Mutations in a minibinder against a CopG domain protein

Target, a ribbon-helix-helix CopG domain-containing protein from the TACK group (possibly one domain of it): MSEEKRDVTIRGLESEVYRSFSSLAKEMGKTVGELMNEAMKIYMRILHLPGELSKRIPASIGGIEELAVEDKDVKELGRPIIFKNIKKLTLRISRESLSNIIAIDGCEELVIPKDLPKLEVLSKCSGVKRISFSEDTS

Starting minibinder, 67 residues: DNEFHRFFMKHASEANRAEFDRIMRGFQEVIDEAERAGEPPDERRLLIGLADLPDLFKAFAEELKNQ

Modelled complex:
């Protein structure tokens, strides 16, 4: 008896609204990303925020169980960084790379080198449950 | 006129609209605090909010796929 399995997933309806969003962008001659970026610029203008900040919008990295970050990763990204909601974040970085990290929010465990300035790291943290130290040499 | 904003407000869940309002109020708080102090706005708090908006819009896109 398989008639109970006739319940229909509403996937088609979901796709319809998403396609309308994509179609709006396409009719404007833009990608979805371009449309979102233009909306960001409008919000910044309404709030009278300096336009230069749009070039410095941080990369948001998170939703990950474990991540290890080294100096080369920070340099290659070339943008300010916000880490969010990472269970274990291990930073193997110098103080120079630390200046590119804007915030560390919601990590359960943060592992940092012993020679990194602790109070500077803590000033960037919110909702971090535990901080551990590694024996890394930099 | 911001067509994306109208589309977002029409189709976003109450949770995502509330998150948008929280982010925009956060910007206003930074600006108001700076004005009261006679100082430039706190760039760190502004940059955090500017990162939060794209994250919200990604969450919005995901909810449209999964309605």
């Amino acid at each position: 008896m398989s008639e109970e399995k006739r319940d229909v997933t509403i996937r088609g309806l979901e796709s319809e609204v998403y396609r309308s969003f994509s179609s709006l962008a396409k009719e404007m001659g833009k990608t979805v990303g371009e449309l979102m970026n233009e909306a960001m610029k409008i919000y910044m203008r309404i709030l009278h925020l300096p336009g230069e900040l749009s070039k410095r919008i941080p990369a948001s990295i998170g939703g990950i169980e474990e991540l290890a970050v080294e100096d080369k990763d920070v340099k290659e990204l070339g943008r300010p960084i916000i880490f969010k909601n990472i269970k274990k974040l291990t930073l193997r970085i110098s103080r120079e790379s630390l200046s590119n990290i804007i915030a560390i929010d919601g990590c359960e465990e943060l592992v940092i080198p012993k020679d990194l300035p602790k109070l500077e790291v803590l000033s960037k943290c919110s909702g971090v449950k535990r901080i551990s130290f590694s024996e890394d040499t930099s | 006129d911001n067509e994306f904003h109208r589309f977002f407000m029409k189709h976003a869940s109450e949770a995502n609209r509330a998150e948008f309002d929280r982010i925009m109020r956060g910007f206003q708080e930074v600006i108001d605090e700076a004005e009261r102090a006679g100082e430039p706005p706190d760039e760190r708090r502004l940059l955090i909010g500017l990162a939060d908006l794209p994250d919200l819009f990604k969450a919005f896109a995901e909810e449209l796929k999964n309605q």

The target site comprised a largely nonpolar helical surface running from V17 to L53, the loop around P58, and a neighboring patch containing S60, I82, K84 and I102. The binder met it with three helices. All structures and outcomes here were computed rather than measured, so every statement about binding is a prediction.

Step 1. With F7Y, the predicted hold of the binder on the target loosened sharply. In helix 1, F7 had packed against target S20 and F21, but the variant could not be placed with confidence. The added hydroxyl may have been costly to bury there without a hydrogen-bonding partner.

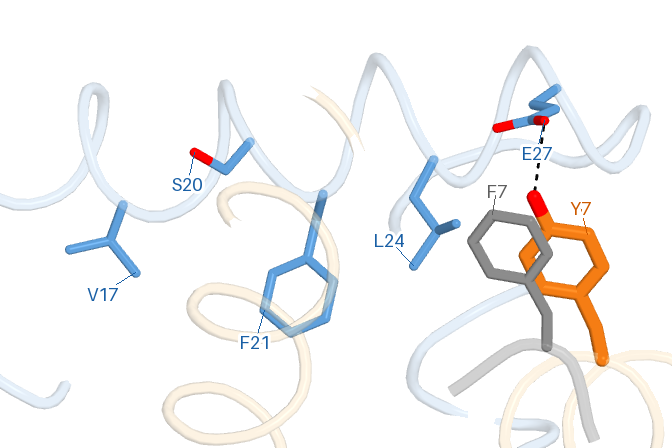
F7Y beside target V17, S20, F21 and L24, with the old side chain gray, the new one orange and target residues blue. These views use one predicted model apiece and draw its polar contacts as dashes; the text goes by what most predictions agree on, which may be fewer bonds.

Step 2. Once I31R/A51S was made, the modelled binder gripped the target more loosely than the running best, still the starting design. In helix 2, I31 had lain against target L47, whereas R31 hydrogen-bonded to the backbone of target I46. In helix 3, S51 kept the alanine's contact with target P58. Both mutations put polar groups at nonpolar contacts, and this step could not apportion the loss.

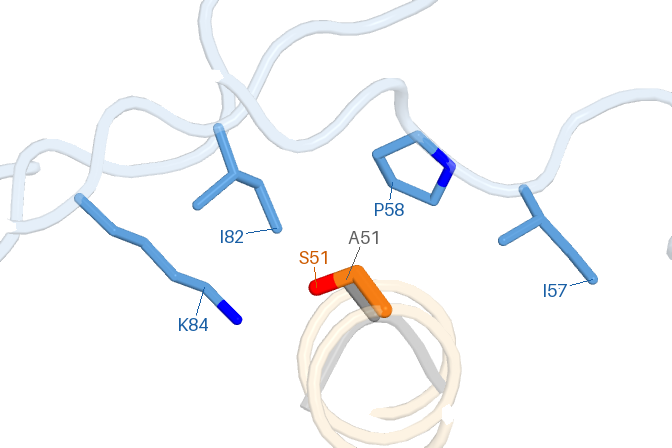
A51S with target I57, P58, I82 and K84.

Step 3. Given L64G, the variant was expected to fall far short of the running best in binding the target. L64, late in helix 3, had covered target V17, Y18 and F21, and no reliable complex emerged without it. Glycine removes the side chain and favors helices poorly, either of which could have mattered.

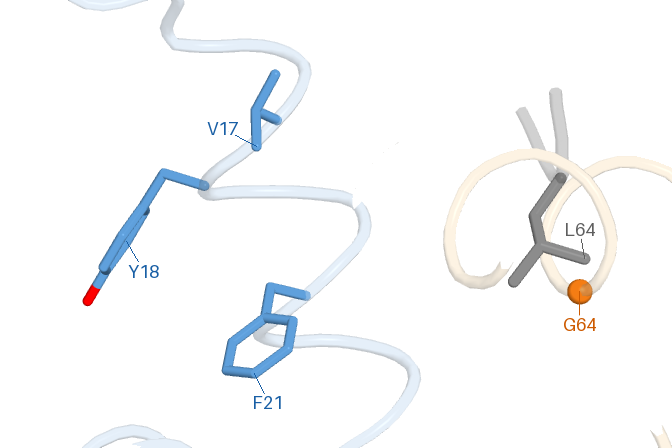
L64G with target V17, Y18 and F21.

Step 4. With F20W/K65Q, the computed hold weakened greatly. Binder F20 in helix 2 had rested on target Y43, and binder K65 in helix 3 on target Y18. The variant's placement was uncertain. The larger indole might have crowded Y43, or glutamine might have covered Y18 less well, but the two effects were not separated.

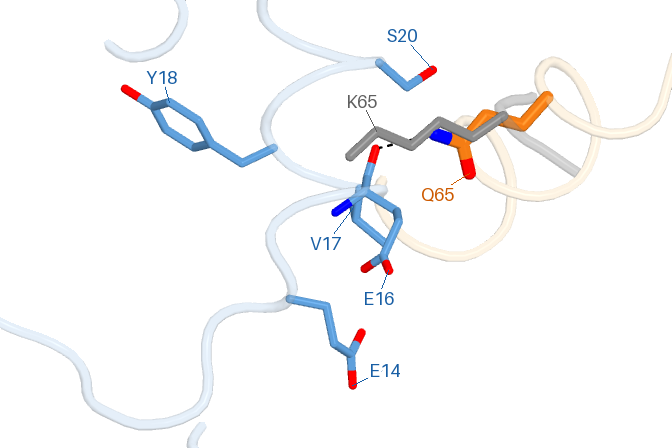
K65Q with target E14, V17 and Y18.

Step 5. Once F4L was made, the predicted grip was much looser than that of the running best. F4 in helix 1 had nestled among target F21, L35, M36 and A39, and the variant had no dependable binding geometry. Leucine is also hydrophobic, so the loss suggested that this pocket needed the size or flat shape of the ring.

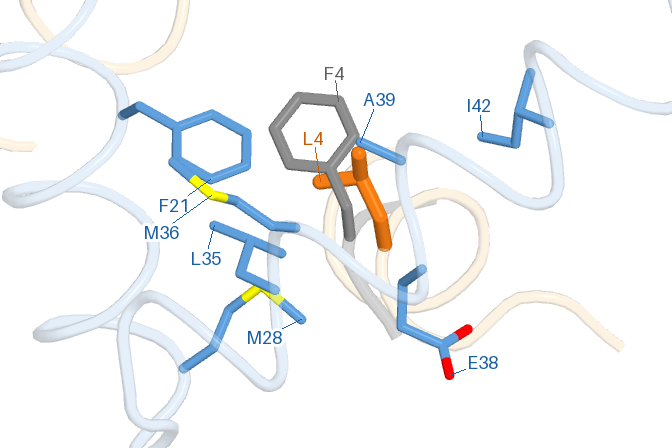
F4L with target F21, L35, M36 and A39.

Step 6. Given F57Y, the variant was expected to bind far less well than the running best. F57 in helix 3 had packed against target M36 and Y43, and the tyrosine version did not settle convincingly on the target. As at binder position 7, a nonpolar contact apparently had little room or use for a hydroxyl.

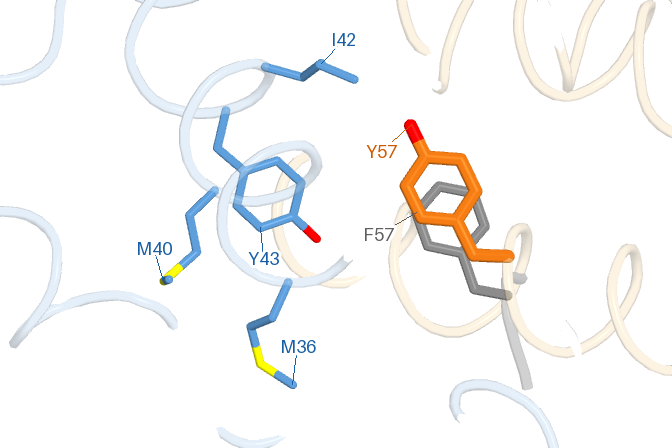
F57Y with target M36, M40 and Y43.

Step 7. With F57Y/K65L, the modelled hold again loosened sharply. Binder F57 had touched target M36 and Y43, and binder K65 target Y18, but the new contacts could not be established. F57Y alone had caused a large loss, so this step showed only that leucine at position 65 did not rescue it.

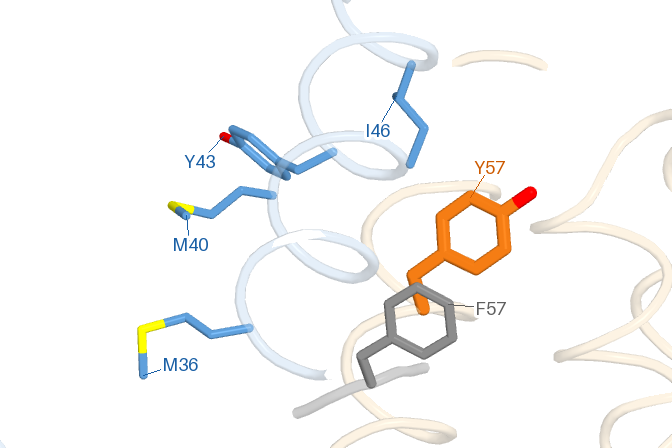
F57Y with target M36, M40, Y43 and I46.

Step 8. Once A51S was made alone, the binder was predicted to grip more loosely than the running best. Where alanine had packed on target P58, serine hydrogen-bonded to target K84, and binder R44 lost its packing against target I102. The new bond apparently did not repay the cost of a polar group here. A51S could therefore account for the loss in step 2, leaving the effect of I31R unclear.

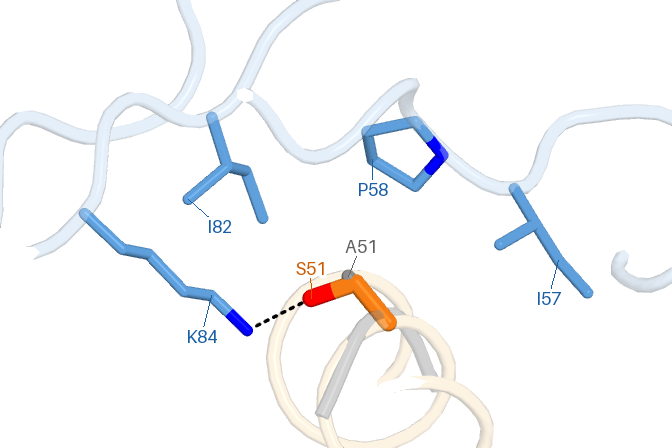
A51S with target P58, I82 and K84.

Step 9. Given L50W, the variant was expected to trail the running best by a wide margin. L50, in the middle of helix 3, had fitted among target M44, L53 and I57. No trustworthy arrangement was found for the variant, probably because tryptophan was too bulky for that space.

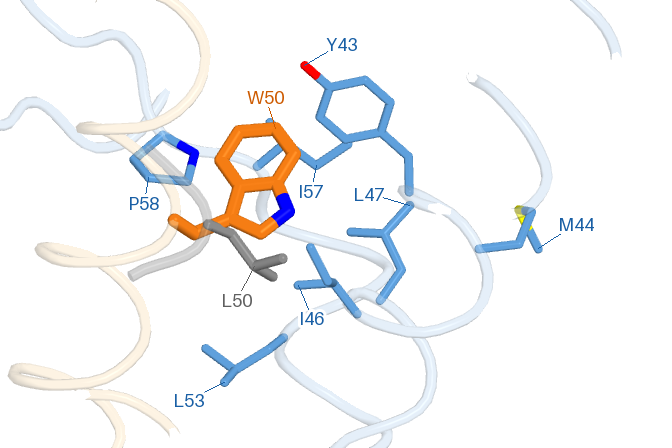
L50W with target M44, L53 and I57.

Step 10. With L46F/L47E, the predicted hold became much weaker, and the binder's position uncertain. In helix 3, L46 had contacted target L49 and L53, while binder L47 lay on target R56 and P58. Glutamate might have paired with R56, but it also removed hydrophobic surface, and phenylalanine added bulk next door. Either mutation could have been responsible.

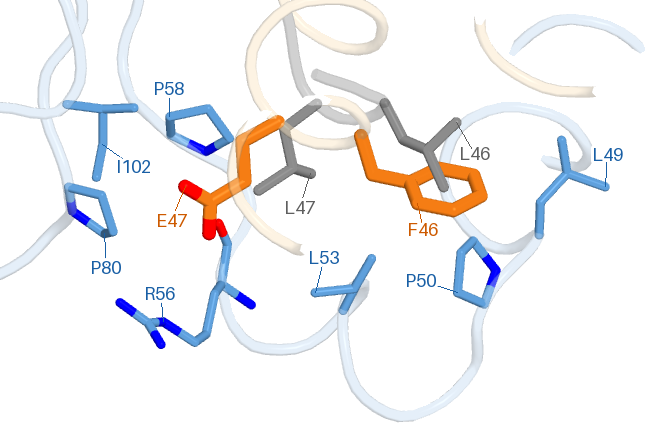
L46F/L47E with target L49, L53, R56 and P58.

Step 11. Once D55I was made, the computed grip was looser than that of the running best. D55 in helix 3 had formed a hydrogen bond to target S60 and a salt bridge to target K84. Isoleucine could form neither and only grazed S60, which suggested that this polar patch favored a carboxylate over a hydrophobic group.

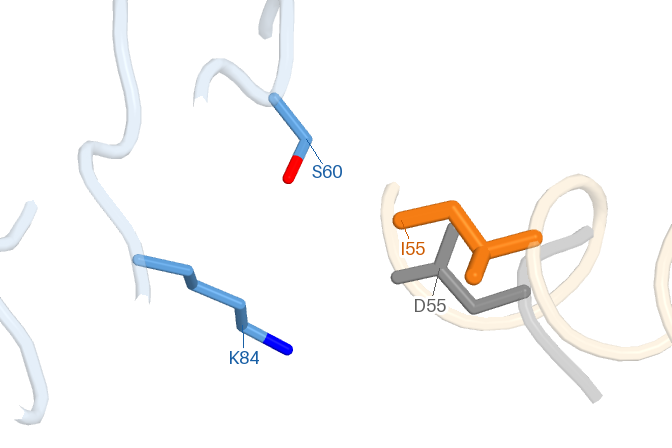
D55I with target S60 and K84.

Step 12. Given L47I, the variant was expected to fall well below the running best in binding. The binder's leucine had packed on target R56 and P58, and its isomer yielded no credible complex. Size and hydrophobicity were preserved, so shape was the likely cause: isoleucine branches next to the backbone, which alters its reach and suits a helix less well.

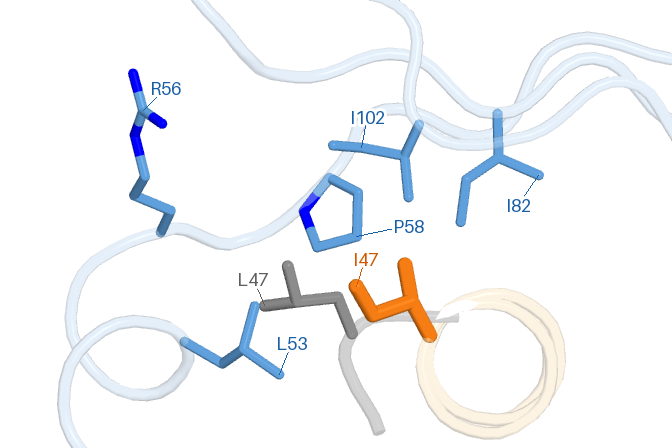
L47I with target L53, R56 and P58.

Step 13. With P54G, the predicted hold tightened, and the variant became the running best. P54 in helix 3 had packed against target M40, which glycine scarcely reached. Binder L53 gained contact with target Y43, while binder M24 lost contact with target L47. These exchanges did not clearly explain the gain, although removing proline may have relieved strain within the helix.

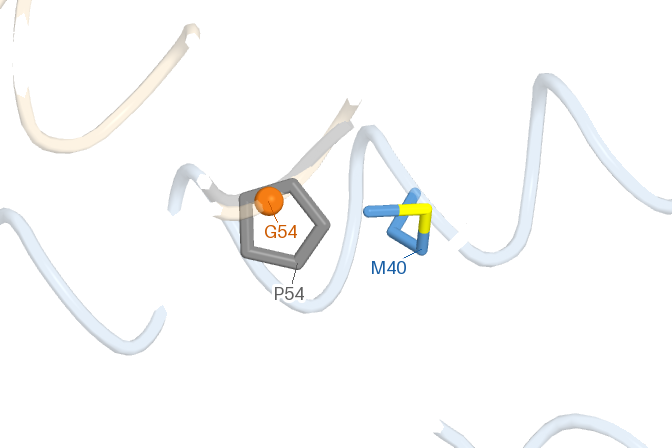
P54G with target M40.

Step 14. Once A51V/L53R was added to the P54G design, the modelled grip was far looser than that of the running best. Binder A51 had sat against target P58, and binder L53 against target M40 and Y43. The variant could not be docked reliably. Valine may have overfilled a small space, or arginine may have brought charge into a nonpolar contact.

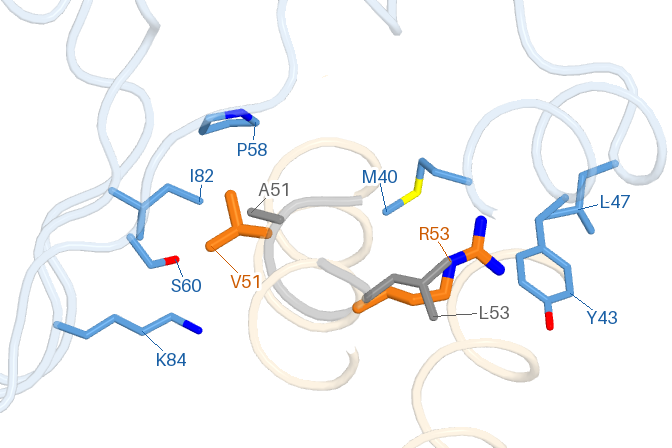
A51V/L53R laid onto the earlier design's pose, with target M40, Y43 and P58.

Step 15. Given E43D/L53F, the variant was expected to fall far short of the running best, and its binding mode was unresolved. In helix 3, E43 had packed on target L53 and formed a salt bridge with target R56, while binder L53 touched target M40 and Y43. The shorter aspartate may have missed R56, or the ring may have fitted poorly. Neither mutation was tested alone.

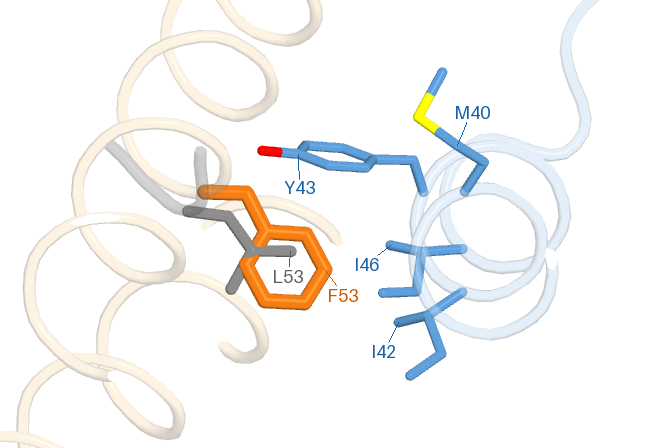
L53F with target M40, I42 and Y43.

Step 16. With H5Y, the computed hold loosened greatly. H5 in helix 1 had both packed against target Y43 and hydrogen-bonded to it, and the variant found no well-defined position. Tyrosine is longer and carries its polar group farther out, so it probably could not reproduce both interactions.

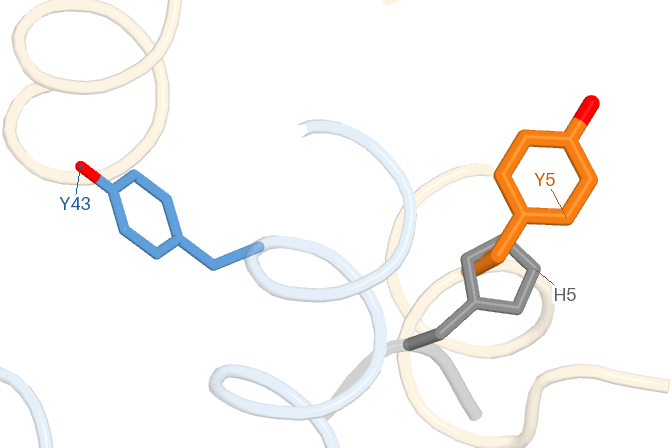
H5Y with target Y43.

Step 17. Once A61V was made, the binder was predicted to grip more tightly than the running best, and the mutation was carried forward with P54G. In helix 3, A61 had only brushed target F21, whereas valine packed on target Y18, plausibly filling spare room. Binder E3, F7 and F57 gained contacts with target M28, V17 and M40, respectively. Binder F7 also lost target S20 and L24, and binder L64 lost target F21, so the benefit may have involved wider repacking.

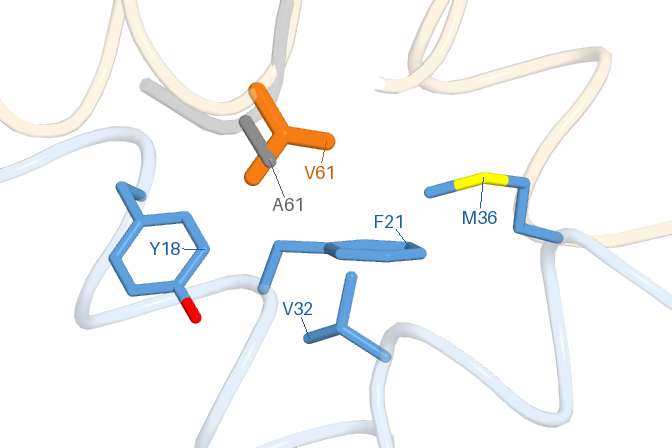
A61V with target Y18, F21, V32 and M36.

Step 18. Given G54K/L64T, the variant was expected to surpass the running best in binding, and it took its place. K54 restored packing on target M40, although its charge lay near that of target R79. Binder L64 had by then been left with a backbone hydrogen bond to target S15, and threonine only skimmed target E14, S15 and Y18. Binder I31 gained target L49, while binder L53 lost target Y43. Neither mutation could be credited alone. Leucine may have become dispensable after A61V, which would reconcile this result with step 3.

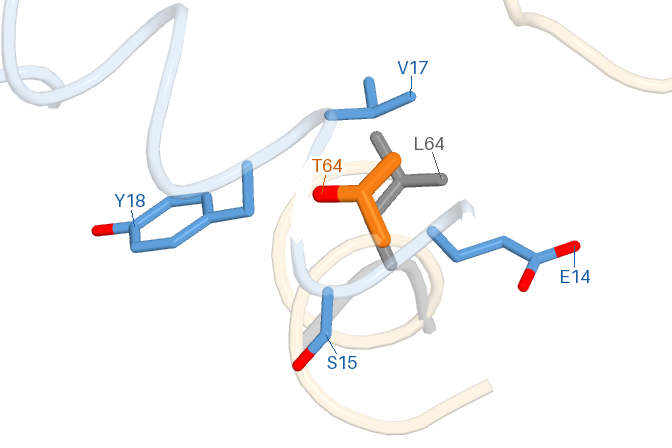
L64T with target E14, S15, V17 and Y18.

The best design overall differed from the start by P54K/A61V/L64T. It had a confidently modelled interface and was predicted to bind far better than the starting design.

Final sequence: DNEFHRFFMKHASEANRAEFDRIMRGFQEVIDEAERAGEPPDERRLLIGLADLKDLFKAFVEETKNQ

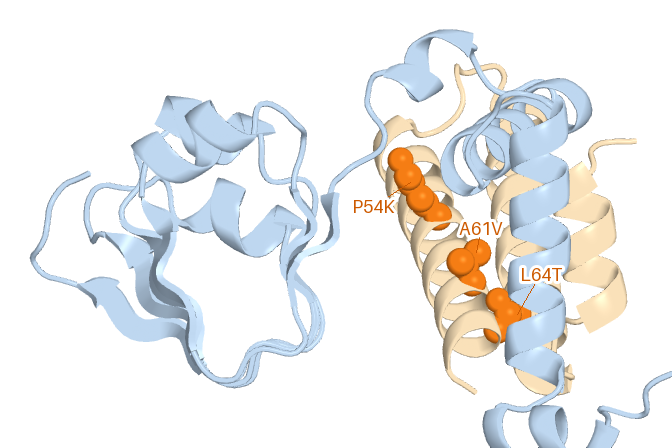
The whole final complex, with the target pale blue, the binder pale orange and the side chains that differ from the start as orange spheres.

For this target, the predictions favored closely fitted nonpolar side chains. They preferred binder F4 in the pocket of target F21, L35, M36 and A39, binder F7 on target V17 and F21, and binder F57 on target M36, M40 and Y43. Leucine suited binder positions 47 and 50, and alanine suited position 51, together covering target M44, L53 and R56 to P58. Binder F20, L46 and L53 also contributed packing, but were changed only in pairs with other mutations. The polar contacts with direct support were binder H5 with target Y43 and binder D55 with target S60 and K84.

The predicted gains came in the later part of helix 3, from replacing proline at position 54, placing valine at 61 against target Y18, and then combining lysine at 54 with threonine at 64. The predictions disfavored added hydroxyls at binder positions 7, 51 and 57, a smaller side chain at 4, larger rings at 5 and 50, isoleucine at 47 or 55, and glycine at 64 in the starting design.